# Minibinder design against a Bacteroidales ASCH domain-containing protein

Target sequence: MKTYVITLSQFFPVGHSQSGNETNFKYEFLLGQRCPDCEVEQDLSGEEISRCNSCIRACLRPKLYTIRANYPMWEKRIKEVQAGLAVLSVRQWTGKPYRSPQIEVARLKSENGIGIQKLAFCGALSRFKIEKGINPLTEELANNDGLSPENWIEWFNGYDLNQPMAIIHFTKFRY

Starting binder: QDYSEYYFAQQEKDDDPEKRAFFRKMKSLLDQMRELEKQGKTAEAEKVEAEFERVYNEYQRRYEH

Modelled complex:
Amino acid sequence: MKTYVITLSQFFPVGHSQSGNETNFKYEFLLGQRCPDCEVEQDLSGEEISRCNSCIRACLRPKLYTIRANYPMWEKRIKEVQAGLAVLSVRQWTGKPYRSPQIEVARLKSENGIGIQKLAFCGALSRFKIEKGINPLTEELANNDGLSPENWIEWFNGYDLNQPMAIIHFTKFRY
Amino acid sequence: QDYSEYYFAQQEKDDDPEKRAFFRKMKSLLDQMRELEKQGKTAEAEKVEAEFERVYNEYQRRYEH
Repeated sequence: MKTYVITLSQFFPVGHSQSGNETNFKYEFLLGQRCPDCEVEQDLSGEEISRCNSCIRACLRPKLYTIRANYPMWEKRIKEVQAGLAVLSVRQWTGKPYRSPQIEVARLKSENGIGIQKLAFCGALSRFKIEKGINPLTEELANNDGLSPENWIEWFNGYDLNQPMAIIHFTKFRY
Repeated sequence: QDYSEYYFAQQEKDDDPEKRAFFRKMKSLLDQMRELEKQGKTAEAEKVEAEFERVYNEYQRRYEH
């Protein structure tokens, strides 16, 4: 069985206004899977989520997906995961990238509701379109990616906005 | 064990030639840094490490999130 790796950034990149600060992606990802304090599995497929007081007081937003370049490659990989031929290993570096071991935060399979949607920016962040989905506001797109709208816009400012991106869903949630 | 060799070998399977170019550049810089450290050229190795960090950060902005 194949294993595909998704590495969650621990820190904002150099050149970002938050450079050196933690993204909190690990905790936001786990909040989207199961809050460690209440152990409630989150279901965001259009229903209102219930959050325990610890989740609310932490002011964390669940990270329901990640957005990656190279949509055709990720489409093939995610189809293999959905077919039970592969697993998705969500990881984070323990130290400097490529010079330290990674920890495995989770192993995701078809049972977790793994999916993919095509995200096109058409040359500008504000012009995004989700193929075969309902376009959210930028705030919702950013928040479900585990970022404020401001930090999300700044992060994607360096991307090639003329190439389609992959929304890789960690959960059953879909636009 | 050398974690860099393991991870770069996995990345050479990527179908995206632009991503592979980033991986080859990062690997080259790590090899240079290690050779300079072996020679005791600490200040030069630090300059190469800084270049590796710049290349990785560009990769991170484009391909990791």

All structures and binding changes described here were predicted by computer, and none was measured.

## The binder's helices near target Y98 and R99

In trial 1, Q11L left predicted binding about level with the baseline, the best design so far, which at this point was the starting binder. The glutamine in helix 1 had only grazed target Y98, and the leucine found no consistent partner.

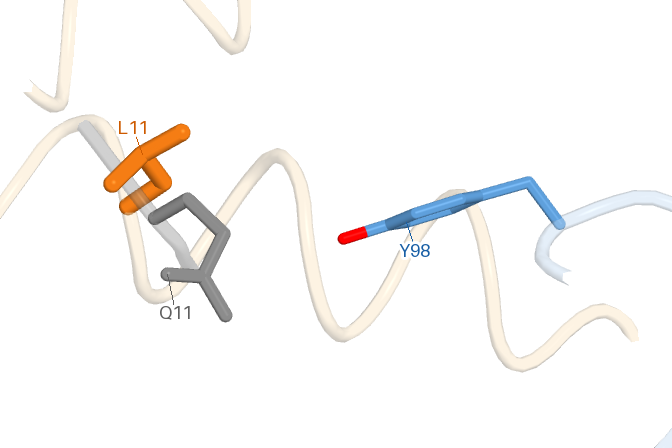
Q11L beside target Y98, with the old side chain in gray, the new one in orange and target residues in blue. Dashes in these pictures mark polar contacts in a single prediction; the discussion ignores those that don't recur across predictions.

Trial 2, E53D, ranked about the same as the baseline. Aspartate is one carbon shorter than glutamate, but it preserved the salt bridge from helix 3 to target R99.

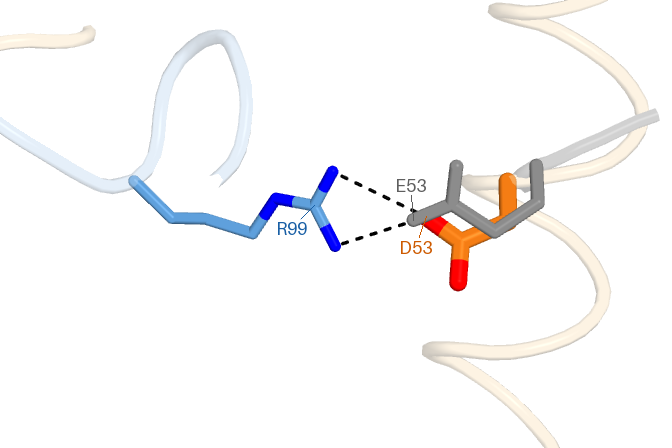
E53D with target R99.

A9K, in trial 3, also made no real difference to the prediction. Neither alanine nor lysine engaged the target steadily from this helix 1 position, although binder M26 picked up a contact with target Y98.

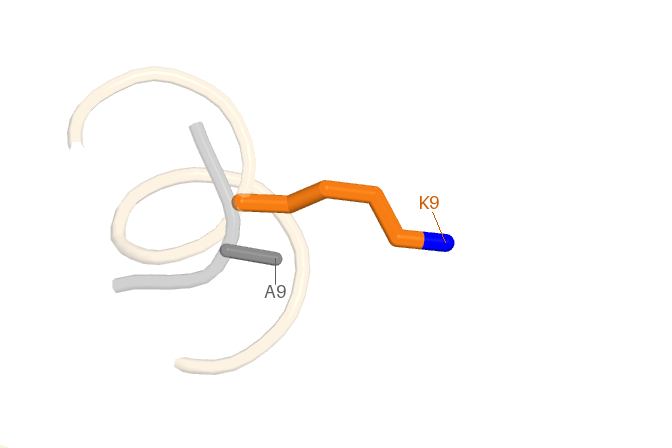
A9K, with no target residue near enough to be drawn.

## The binder's tail and the flanks of helices 1 and 3

With H65Q in trial 4, the modelled interaction held steady. The terminal histidine had hydrogen-bonded to target D145 and rested against W155 and F156. Glutamine kept D145 and W155, gave up F156, met F25 and added hydrogen bonds to target S9, K63, T66 and the I67 backbone. A richer network did not bring a better rank.

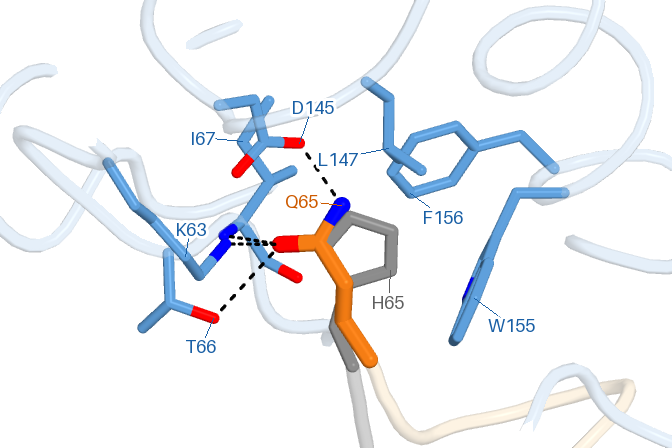
H65Q among target K63, T66, I67, D145, L147, W155 and F156.

Trial 5 combined F52L/Y56R and ranked worse. In helix 3, F52 had lain against target Y98 and R99, and Y56 against P97 and Y98. The variant could not be placed reliably on the target. Removing both rings may have cost a broad packing surface, but the two mutations could not be judged separately.

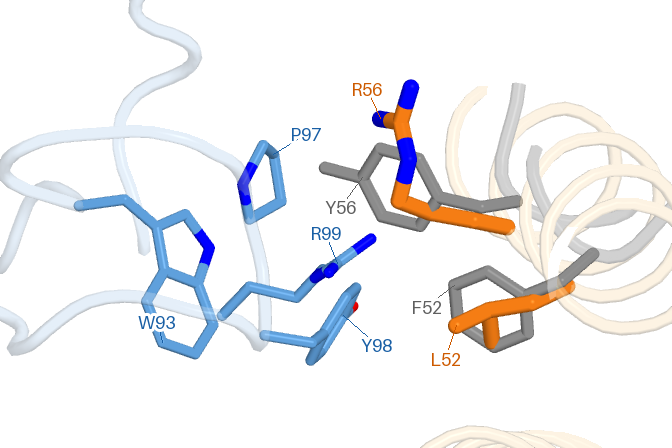
F52L/Y56R near target W93, P97, Y98 and R99.

F8W, in trial 6, was a predicted loss. The phenylalanine in helix 1 had sat against target Y98, and with tryptophan the binding geometry became uncertain. The larger ring may not have fitted that space.

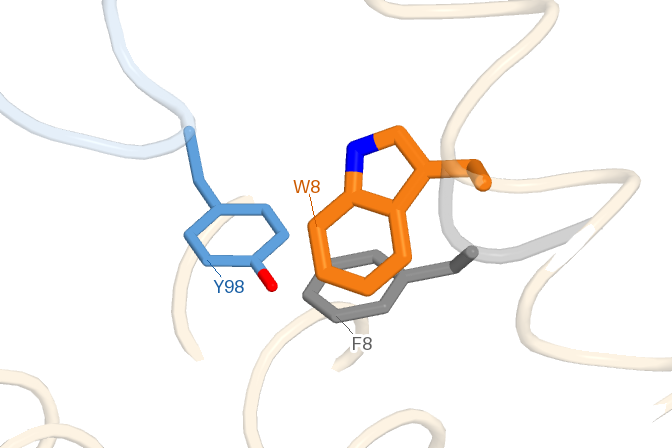
F8W next to target Y98.

Trial 7 introduced R61V, with little effect on the ranking. Valine maintained the contact from helix 3 to target P13, suggesting that it needed only nonpolar atoms and no positive charge.

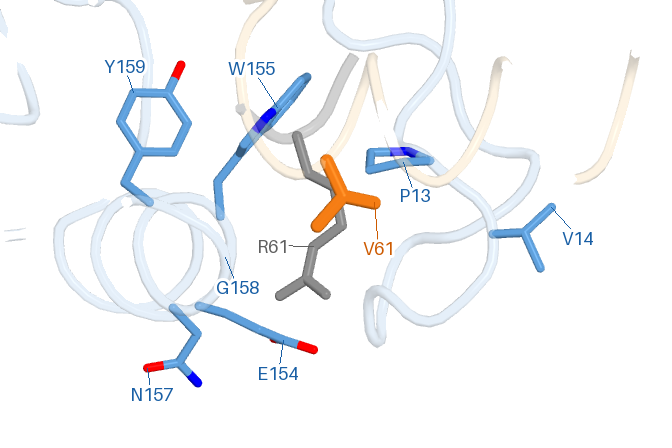
R61V near target P13, V14, E154, W155 and N157.

N57I, in trial 8, was expected to hurt binding. The asparagine in helix 3 had touched target V14, while the isoleucine variant had no dependable docked position. Isoleucine might seem a natural partner for valine, but its branched, nonpolar side chain may have been awkward so close to the target loop.

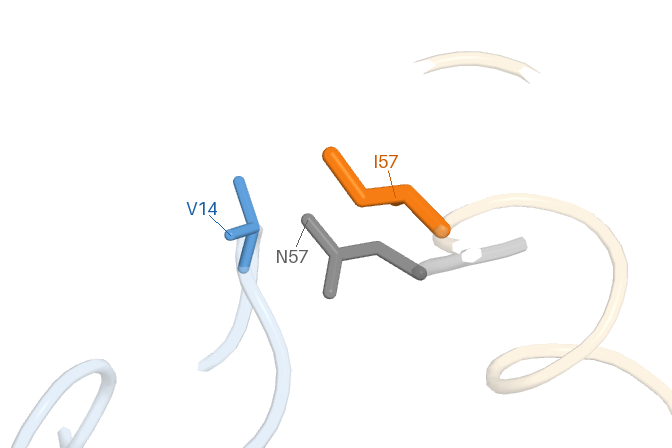
N57I beside target V14.

Trial 9, Q60W/H65F, produced a large predicted loss. Binder Q60 had hydrogen-bonded to target S9 and the F11 backbone while touching P13, and H65 had bonded to D145. No trustworthy arrangement emerged for the variant. Replacing these polar groups with large hydrophobic rings plausibly disrupted the bonds, though neither mutation was tried alone.

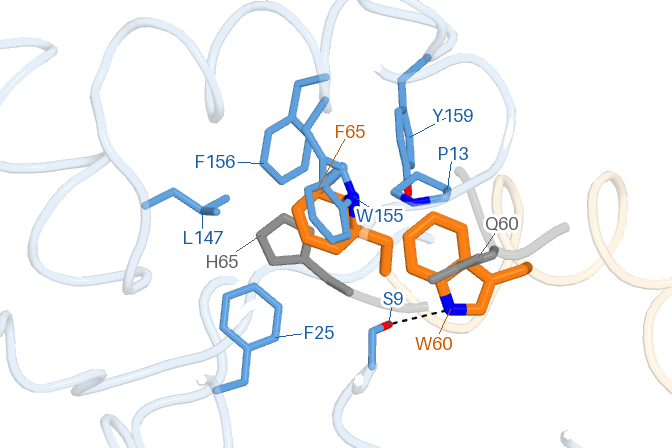
Q60W/H65F among target S9, P13, F25, L147, W155, F156 and Y159.

Y3V, in trial 10, was neutral in the ranking. The tyrosine near the start of helix 1 had leaned on target P101, whereas valine only brushed Q102. New contacts from binder M26 to target Y98, and from binder H65 to target S9 and F25, may have compensated. The starting binder remained the baseline.

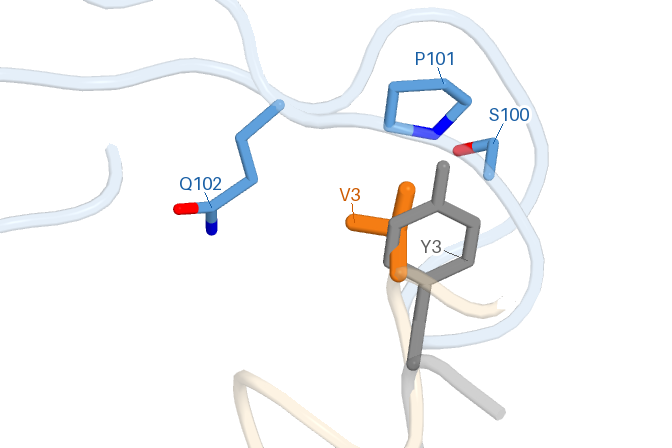
Y3V near target S100, P101 and Q102.

## Helix 2 and the binder's loops

Trial 11 paired F23N/E53D for a predicted gain. F23, in helix 2, had made no lasting contact with the target, but asparagine hydrogen-bonded to target Y98. D53 retained the salt bridge to target R99, and binder H65 gained a hydrogen bond to target W155. Since E53D alone had been neutral, the bond to Y98 was a plausible explanation, although F23N was never tested by itself. Both mutations entered the baseline.

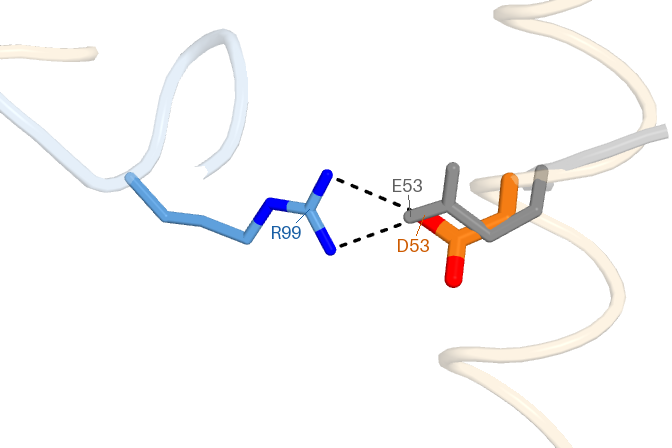
The E53D mutation of this pair, with target R99.

In trial 12, E64R weakened the modelled interaction. The glutamate in the binder's tail had rested against target T7, while arginine brought a positive charge close to target R68. Binder Q60 also lost its contacts with target F11 and P13, and H65 its hydrogen bond to target W155. Charge repulsion may have unsettled this whole end of the binder.

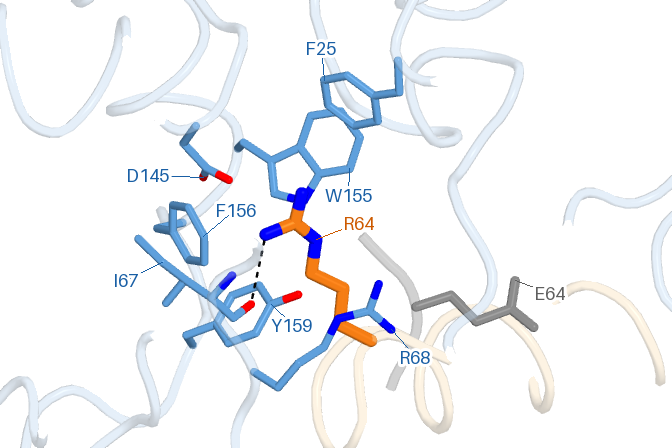
E64R among target F25, I67, R68, D145, W155, F156 and Y159.

Trial 13 applied A9K to the new baseline, and the rank hardly moved. As before, position 9 had no regular partner on the target with either side chain.

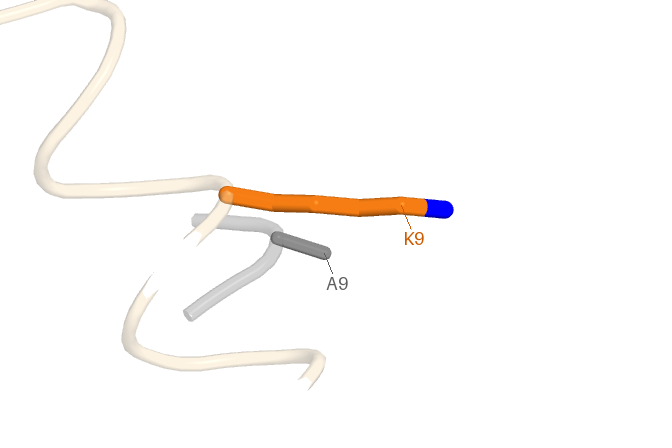
A9K, again with no target residue close enough to be shown.

D14S, in trial 14, was expected neither to help nor to hurt. The aspartate, in the loop after helix 1, had formed a salt bridge with target R77, and serine only skimmed M73. Either the bridge was worth little, or a new hydrogen bond from binder Q11 to target Y98 offset its loss.

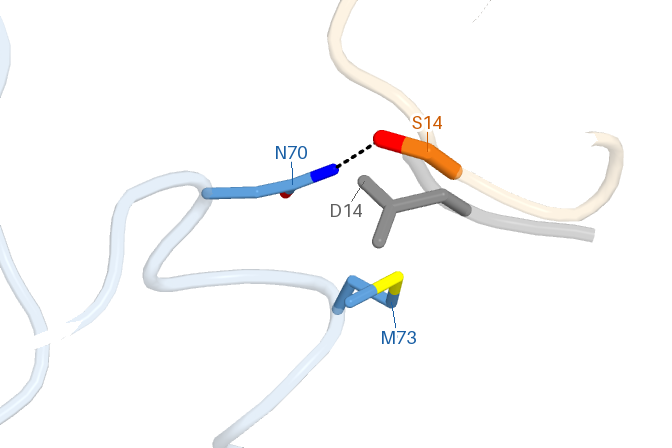
D14S near target N70 and M73, with the old binder superimposed on the new pose.

## Along the target's P97–Y98 and P13–V14 loops

Q11A, in trial 15, ranked better and joined F23N/E53D in the baseline. Glutamine had made only glancing contact with target Y98, and alanine made no stable contact at all, so the local contacts did not explain the result. Farther away, binder R61 gained a hydrogen bond to the backbone of target W155. Alanine's small size and preference for helices may have contributed, given that leucine had earlier been neutral.

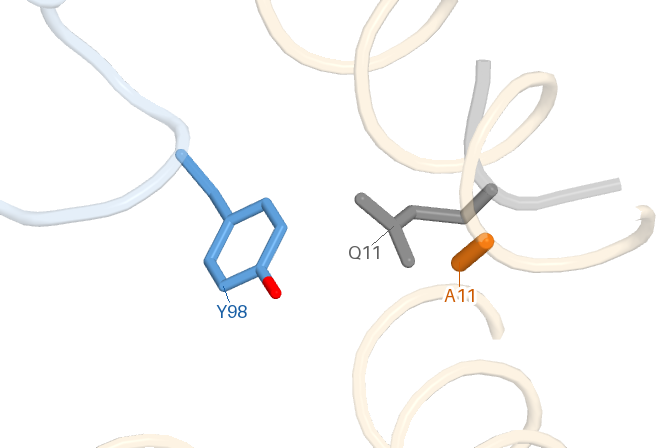
Q11A beside target Y98.

Trial 16, Y56N, gave a predicted loss. The tyrosine ring had covered target P97 and Y98, which asparagine could scarcely reach. Binder Q60 also lost its hydrogen bonds to target S9 and the F11 backbone, and new contacts at binder H65 did not make up the difference. In keeping with trial 5, this suggested that the ring at position 56 helped seat helix 3.

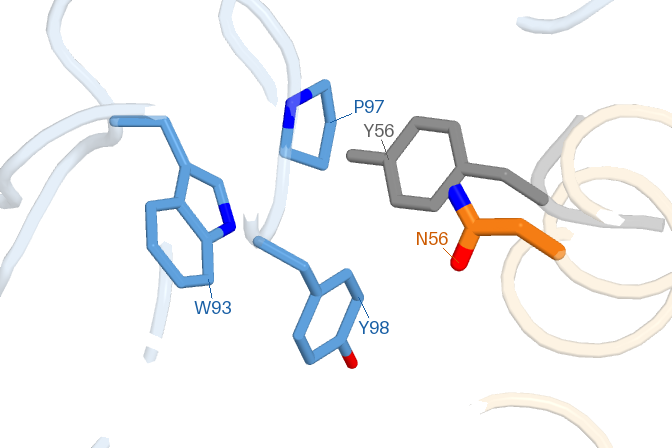
Y56N near target W93, P97 and Y98.

With N57S in trial 17, the modelled interaction grew stronger, and the mutation was carried into the baseline. Serine kept asparagine's contact with target V14 and added a hydrogen bond to its backbone. Set against the loss with isoleucine, this pointed to a site suited to a small polar group. Elsewhere, binder D16 engaged target N70 and M73 and binder Y3 reached R99, while binder F52 left target Y98 and binder R61 and R62 lost backbone bonds to target Y159.

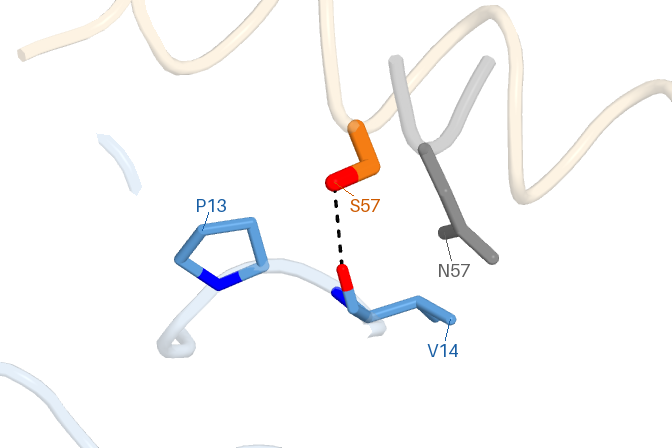
N57S with target P13 and V14.

Trial 18, R61Y, ranked on a par with the baseline and was not kept. Arginine had lain against target P13 and W155 and hydrogen-bonded to the E154 and W155 backbone. Tyrosine still touched P13 and W155, added H16, and bonded to the G15 and H16 backbone. Meanwhile binder D16 lost its bond to target N70, and binder S57 no longer nestled against V14, so the changes may have cancelled out.

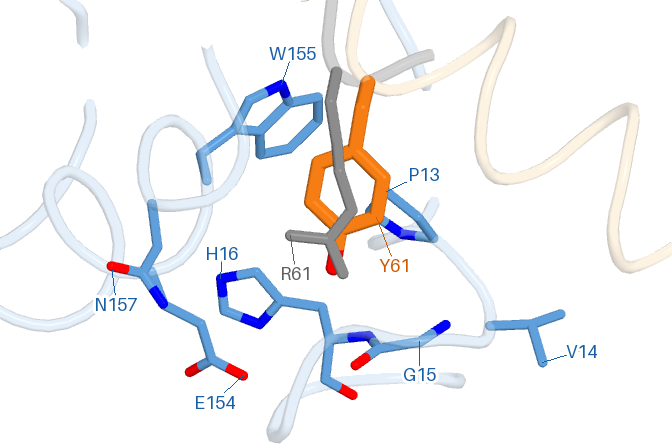
R61Y among target P13, V14, G15, H16, E154, W155 and N157.

## The whole interface

The best design overall came from trial 17 and carried Q11A/F23N/E53D/N57S. It ranked far better than the starting binder, and its interface was predicted with confidence.

Final binder: QDYSEYYFAQAEKDDDPEKRAFNRKMKSLLDQMRELEKQGKTAEAEKVEAEFDRVYSEYQRRYEH

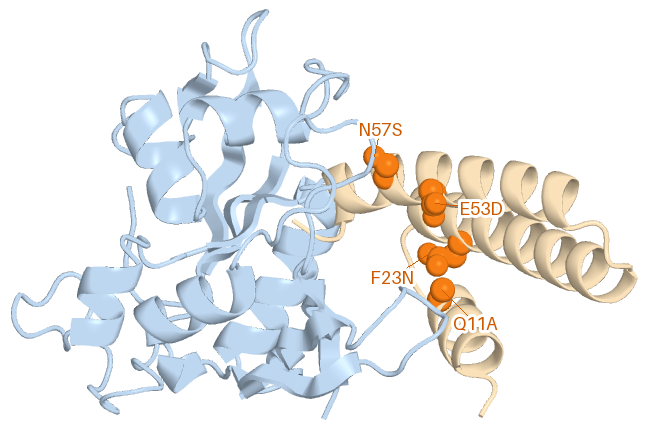
The final complex, with the target in pale blue, the binder in pale orange and the side chains that differ from the start as orange spheres.

## What this target wants from a binder

The predictions favored surrounding target Y98 with the aromatic rings of binder Y7, F8 and Y56, supported by M26 and a hydrogen bond from N23. Enlarging F8 to tryptophan or giving up the Y56 ring was expected to hurt. Nearby, acidic E49 paired with target K96 and R99. Binder position 53 accepted either acid, though its salt bridge was not among the final contacts.

Along the target loop from S9 to V14, the predictions favored polar side chains that could bond to the backbone: serine at binder position 57 and glutamine at 60. In the tail, histidine or glutamine at 65 could reach target D145 while lying against W155, and E64 suited the vicinity of target R68 better than arginine did. The substitutions to avoid were isoleucine at 57, a positive charge at 64, and large hydrophobic rings at 60 and 65 together.

Alanine was the preferred residue at binder position 11, despite making no steady contact. Positions 3, 9, 14 and 61 tolerated the replacements tried, and additional contacts alone did not reliably improve predicted binding.